Engineer: The target is a chagasin domain protein of the I42 proteinase inhibitor family, from Cytophagales: MKKILFVILMLAVFGCEKEEPIPTGEVFETSAKLVNDLAVDGCDWHFQIVQSDSIQITIVVPTRATEAKVKDALPEYGTVNSYSFTPVQLKYRPTGTKRTISCGWGQTPEVDEIEVIEVSKK

The starting design is a 63-residue minibinder: SEQEEALRYLERLSRRLKKKKGEAARRFRRYVRRVIRMIRREGYDRQRDIYYSVVAKFNLLFN

This is the structural model for those sequences.
Amino acid sequence: MKKILFVILMLAVFGCEKEEPIPTGEVFETSAKLVNDLAVDGCDWHFQIVQSDSIQITIVVPTRATEAKVKDALPEYGTVNSYSFTPVQLKYRPTGTKRTISCGWGQTPEVDEIEVIEVSKK
Amino acid sequence: SEQEEALRYLERLSRRLKKKKGEAARRFRRYVRRVIRMIRREGYDRQRDIYYSVVAKFNLLFN
């Protein structure tokens, strides 16, 4: 009977599939948009980054630790603003972590967090 | 034209959303339909930011 071996194998596979992305600290600089369109069934404050294939648009949010840096450079960030699309230059480091944001229709998706190193209005 | 390509893509998203179950898909489809009308009425140049936002949200919520 190989029932005990099967259970042990399942535990080993389950443990080996643990995914712990550790941010490498690679820094990117790109044009992006700072957006809040929650009032029109969109999402609360986020950055939109156009990926190289031009049809992929990535939604990311600043880490809580770097939100103050965003607000200092872009005072509208975090305010109740129903319709904002601001072109920015964004220097950031992916973290590999996620947090939830509010979107219309009661949706609370998880989005990637970025460490904001520098941001300015274009 | 970029406008015709954007409209064709939004129509595909509308059809895909029609096949999905749930209130979120129905509400988002209405938003997609509204953006289609805005592009046709006011032109793609004025609505480009909204178009990219719709595409990003579809990928986030339904892809």

How does it sit?

Analyst: Every structure and outcome here is computed; none comes from an assay. The binder's helix 3 lies across the target's strands and neighbouring loops. Its D49 forms a salt bridge with target K33, S53 hydrogen-bonds to target D37 and Q48, and K57 pairs with that same D37. Binder Y52, V55 and A56 cover target I57, while L60 and L61 meet target P109. From helix 2, A24 and R27 reach target Q107 and W105.

Engineer: Would swapping this reference for the F28Y candidate improve our hit?

Analyst: No, it's predicted to be a lateral change, so the reference stays. Neither ring at this helix 2 position keeps a steady hold on the target, which probably leaves the added hydroxyl little to do.

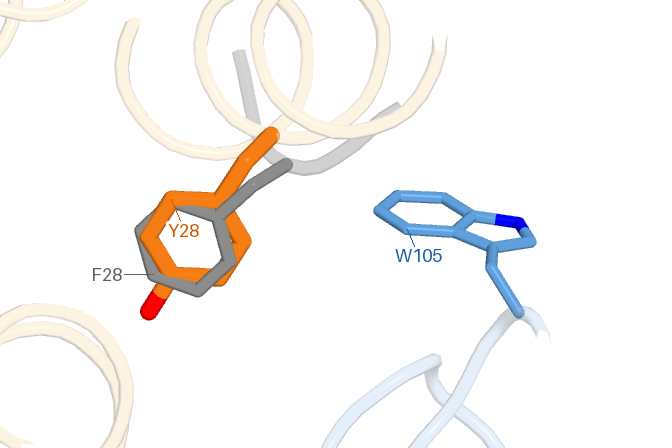
F28Y near target W105, with the old side chain gray, the new one orange and target residues blue. Throughout, dashed lines are the polar contacts of just the one model drawn; only those that persist from model to model count as bonds in the text.

Engineer: With R27K and Y31K together in helix 2, is binding stronger or weaker?

Analyst: Much stronger in the prediction, and this becomes the reference. K27 rests against target W105, as the arginine does. Where Y31 only grazes target D37, V40 and D41, K31 hydrogen-bonds to the backbone of V40. A flexible, positive side chain plausibly suits that acidic loop, though I can't divide the credit between the replacements.

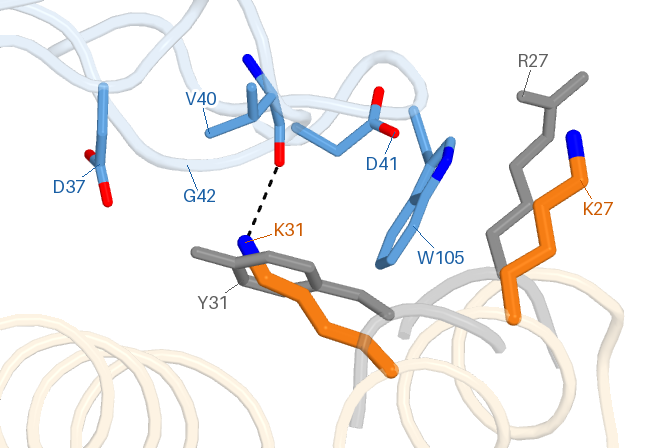
Y31K and R27K with target D37, V40, D41 and W105.

Engineer: Are Y51W and S53Y, in helix 3, tolerated without loss of affinity?

Analyst: No, predicted affinity falls sharply, and the candidate has no reliable placement. In the reference, Y51 hydrogen-bonds to the backbone of target S54, and S53 to target D37 and Q48. Tyrosine may be too bulky for the serine's spot, but either replacement could be responsible.

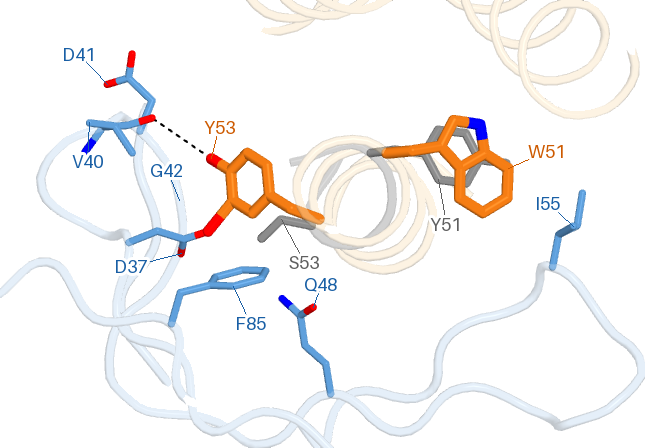
S53Y and Y51W with target D37, Q48, I55 and F85.

Engineer: Where does L60I with L61Y land relative to the reference?

Analyst: Far below it, with the model unsure where the binder sits. At the end of helix 3, the reference's L60 nestles among target I59, P109 and V111, and L61 touches target Q107 and P109. Earlier branching in isoleucine or the bulk of tyrosine could spoil that fit.

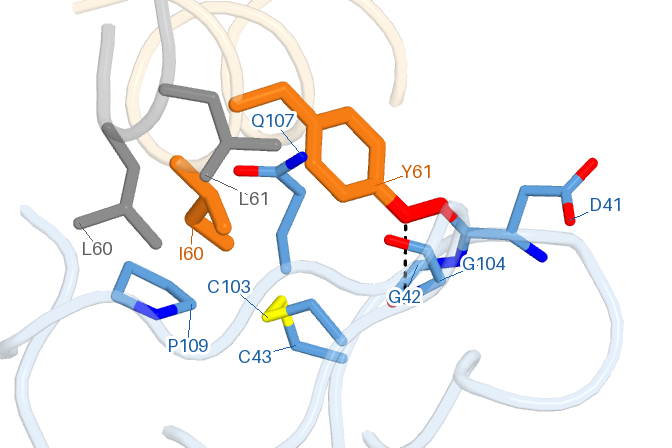
L60I and L61Y with target C43, C103, Q107 and P109.

Engineer: Do F28S and Y44F compromise binding?

Analyst: Yes, severely, by the prediction. In this reference F28 leans on target W105, and serine loses that contact. In helix 3, Y44 just brushes target S54, whereas F44 meets target I55. Binder D49 also loses its packing against target K33 and F85. Uncovering the tryptophan may be costly, though the pair doesn't isolate that.

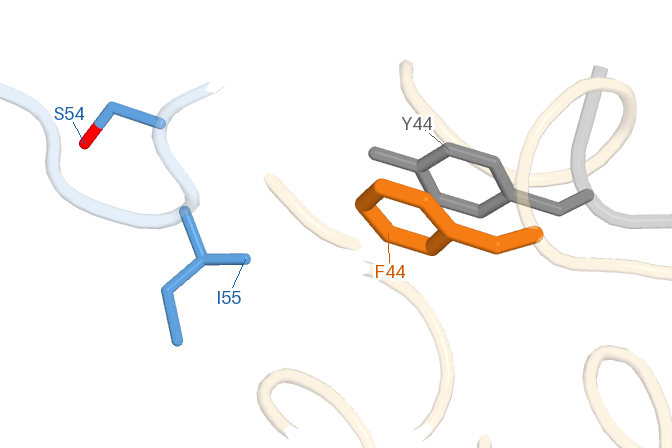
Y44F with target S54 and I55.

Engineer: Would swapping the reference for L61Q improve our hit?

Analyst: Yes, it's a predicted improvement and our new reference. Leucine touches target Q107 and P109; glutamine keeps Q107, reaches target C43 and C103, and hydrogen-bonds to the backbone of G104. An amide can satisfy exposed loop backbone as leucine cannot, which may explain the gain. The pose also shifts: helix 1 gains contacts with target S54, I55 and Q56, while binder K27 and F28 leave target W105 and K31 loses its backbone bond.

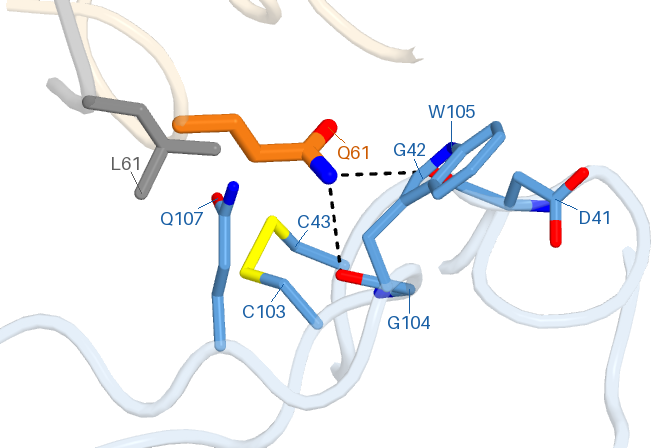
L61Q with target C43, C103, G104 and Q107.

Engineer: Stronger or weaker with A6G and Y52Q?

Analyst: Predicted to be far weaker, without a dependable pose. The reference's A6, in helix 1, hardly meets target I55, but its Y52 lies against target V50, S54 and I57 and bonds to the S54 backbone. Glutamine offers less nonpolar surface, and glycine can loosen a helix, so both are suspects.

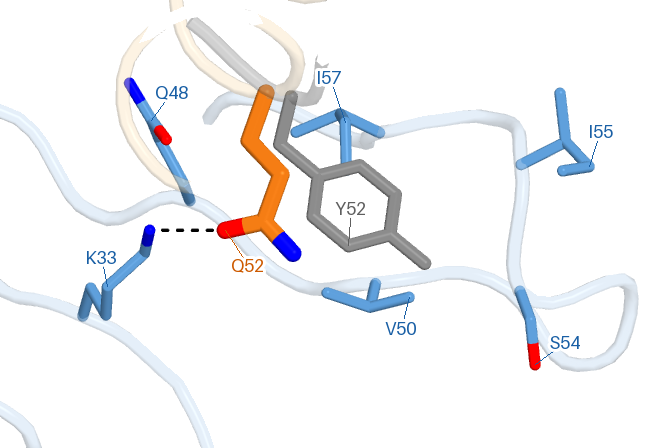
Y52Q with target V50, S54 and I57.

Engineer: Are A24V and Y52V tolerated?

Analyst: No, much of the predicted affinity is lost. Position 24 trades target W105 for Q107, and V52 retains only target I57 of the tyrosine's partners. The binder shifts, bringing K27 and F28 back to target W105 but giving up the recent helix 1 contacts. Valine may be too short at 52, although A24V could contribute.

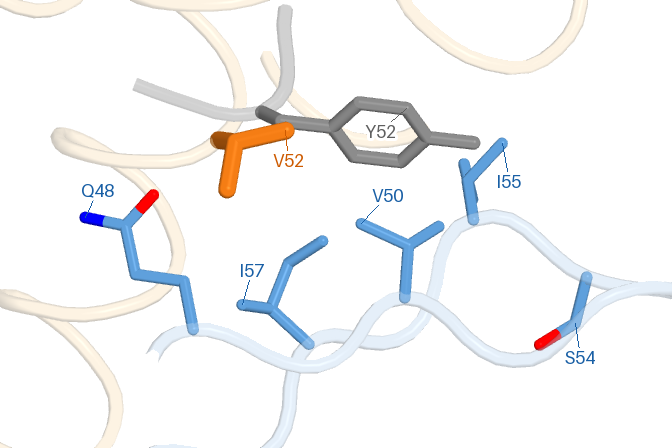
Y52V with target V50, S54 and I57.

Engineer: Where does Y51A with L60E land?

Analyst: Far below the reference, and the prediction finds no convincing placement. In the reference, Y51 rests on target I55 and bonds to its backbone, while L60 contacts target C43, H46 and I59. Alanine removes the ring, and glutamate brings charge to a largely nonpolar spot; either might hurt.

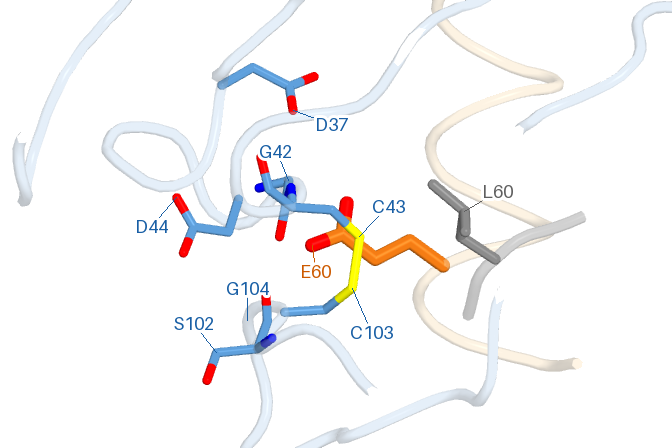
L60E, laid onto the reference's pose, with target D37, C43, D44 and C103.

Engineer: Does Y52M alone compromise binding?

Analyst: Yes, the predicted loss is large, and the pose becomes uncertain. Methionine is hydrophobic but has neither ring nor hydroxyl. I infer that this reference depends on the tyrosine's contacts with target V50, S54 and I57.

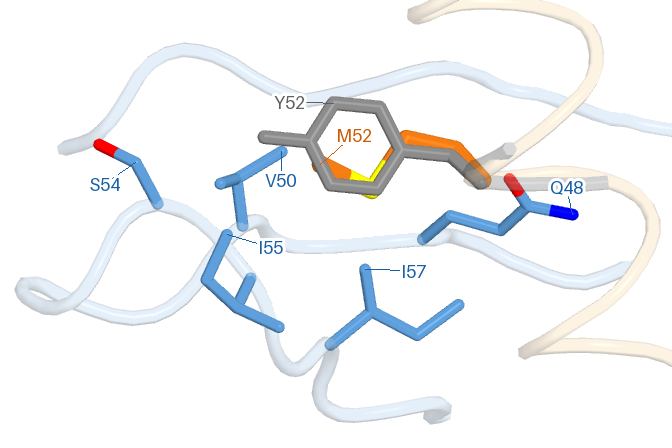
Y52M with target V50, S54 and I57.

Engineer: Would swapping the reference for Y52M with K57R improve our hit?

Analyst: Yes, it's a large predicted improvement, and both replacements carry forward. M52 keeps only target I57. But where K57 skims target V40 and D41, R57 hydrogen-bonds to the backbones of target D41 and G104 and lies against C43, C103 and W105. The pose shifts, returning binder K27 and F28 to W105 at the expense of helix 1 contacts.

Since Y52M alone does badly, K57R makes the difference. Its broad guanidinium group apparently bridges the two loops, an anchor that may make the tyrosine dispensable.

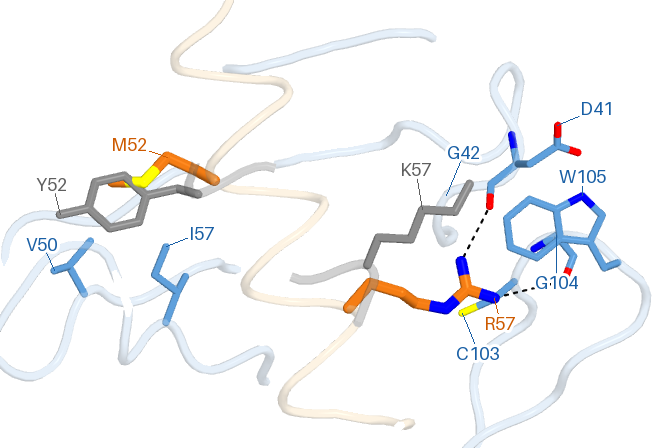
K57R and Y52M with target D41, I57, C103, G104 and W105.

Engineer: Stronger or weaker with K27R and D49T?

Analyst: Much weaker, as modelled. Position 27 touches target W105 either way. T49 still meets target F85 but loses the aspartate's salt bridge to target K33, and binder S53 loses its bond to target Q48. The missing charge pair is the likelier cause, though it isn't tested alone.

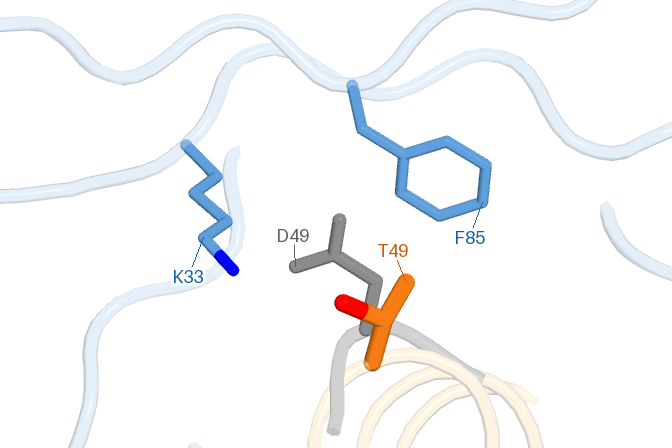
D49T with target K33 and F85.

Engineer: Is R57N tolerated without loss of affinity?

Analyst: No, predicted affinity drops steeply. Asparagine makes only glancing contact with target D37, C43, H46 and I59, and the arginine's backbone bonds vanish. The binder shifts, taking F28 and K31 off target W105. Asparagine seems too short to span the loops.

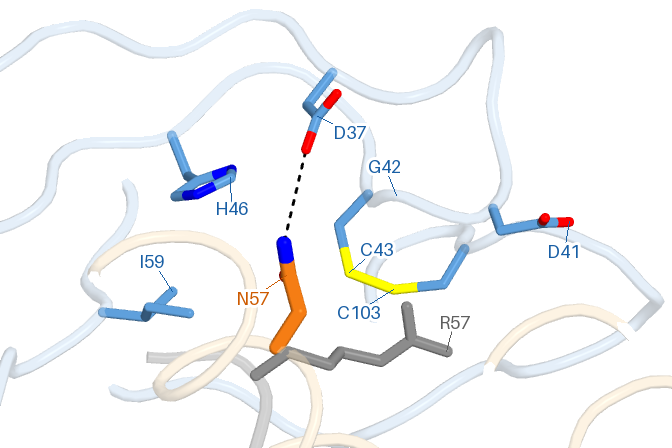
R57N with target D37, C43, H46 and I59.

Engineer: Where does R57W land?

Analyst: Below the reference in the prediction. Tryptophan fits against target C43, I59, I101, C103, W105, P109 and V111, and hydrogen-bonds to H46. Yet the arginine's backbone bonds go, and in the shifted pose binder V55 leaves target I57 and L60 leaves target P109. The large ring may win its contacts at its neighbours' expense.

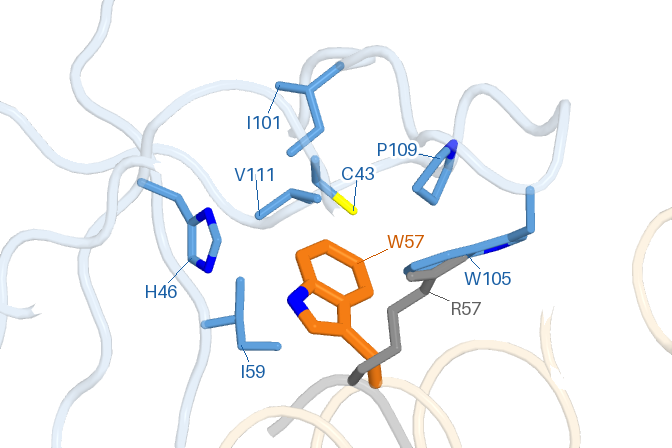
R57W with target H46, I59, W105, P109 and V111.

Engineer: Do M52E and R57K compromise binding?

Analyst: Yes, they're expected to weaken it. E52 stays against target I57 and adds a salt bridge to target K33. K57 keeps the bond to target D41's backbone but loses G104 and the packing on C43, C103 and W105. That suggests charge alone can't replace arginine, although the glutamate may share the blame.

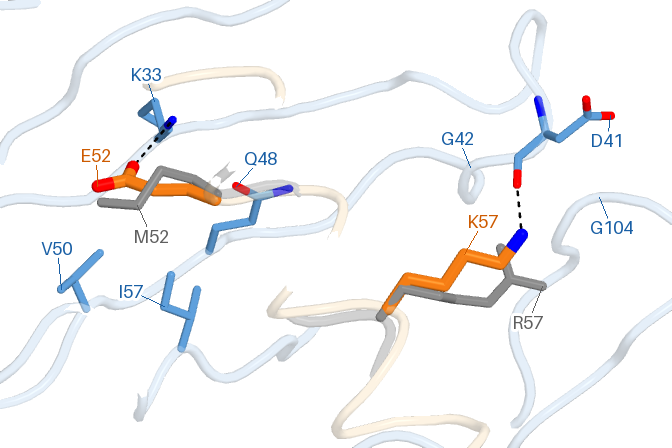
R57K and M52E with target K33, D41, I57 and G104.

Engineer: Would swapping the reference for K31L with R57Y improve our hit?

Analyst: No, it's a lateral change in the prediction, so the reference stays. L31 loses the lysine's bond to target V40 and its contact with W105. Y57 gives up the arginine's backbone bonds but hydrogen-bonds to target D37, H46 and the C43 backbone, while touching I59 and W105. Binder R34 also gains a salt bridge with target D41. These gains plausibly offset the losses, so arginine isn't the only workable choice.

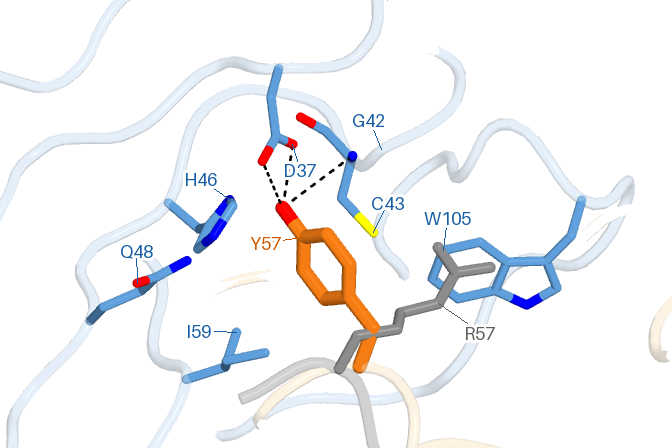
R57Y with target D37, C43, H46, I59 and W105.

Engineer: Stronger or weaker with K27M?

Analyst: Neither; predicted binding is about equal, and K27 stays. Both side chains lie against target W105, suggesting that the long chain matters more here than its charge.

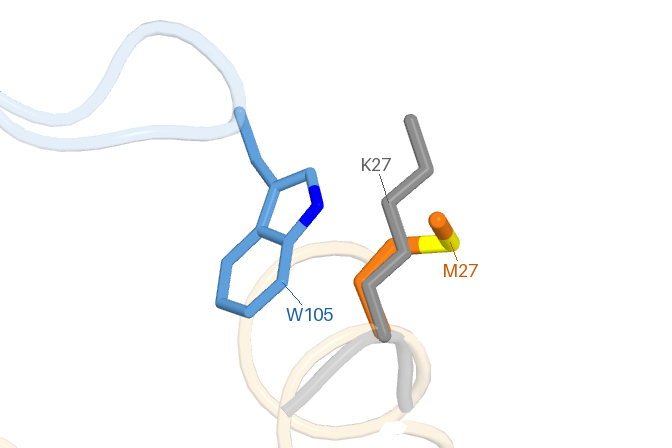
K27M with target W105.

Engineer: Which design comes out best overall?

Analyst: The one carrying R27K, Y31K, Y52M, K57R and L61Q, which has a confidently modelled interface and is predicted to bind far better than the start: SEQEEALRYLERLSRRLKKKKGEAARKFRRKVRRVIRMIRREGYDRQRDIYMSVVARFNLQFN

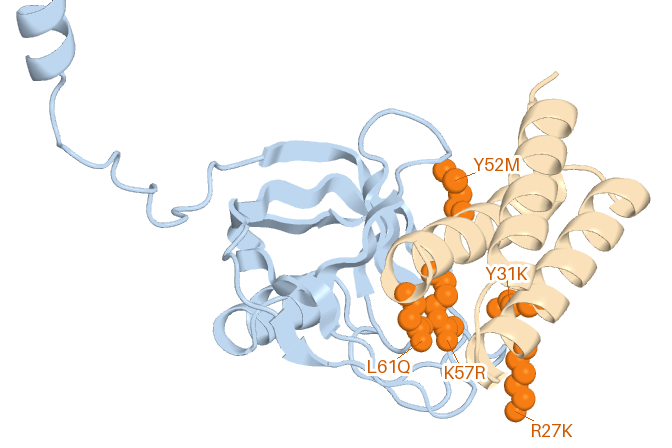
The final complex, with the target pale blue, the binder pale orange and side chains that differ from the start as orange spheres.

Engineer: What does this target want from a binder?

Analyst: The predictions favor a long side chain at binder position 57 that both packs and hydrogen-bonds among the target's loops. Arginine does this, and tyrosine matches it when paired with K31L. They favor glutamine over leucine at 61, beside target Q107, and support keeping K31 by the V40 backbone, with F28 and lysine or methionine at 27 against target W105.

Along the target's strands, the favored design keeps binder D49 paired with target K33 and a small, polar S53 bonded to target D37 and Q48. Nonpolar M52, V55, A56 and L60 cover the patch around target I57 and I59. Much of that support comes from paired replacements, so individual requirements are less certain.

The predictions argue against asparagine or tryptophan at 57, and against removing Y52 without the arginine anchor. Candidates with bulk at 53, charge at 60 or no acid at 49 also fare poorly, each alongside another replacement. Extra contacts alone don't guarantee better predicted binding.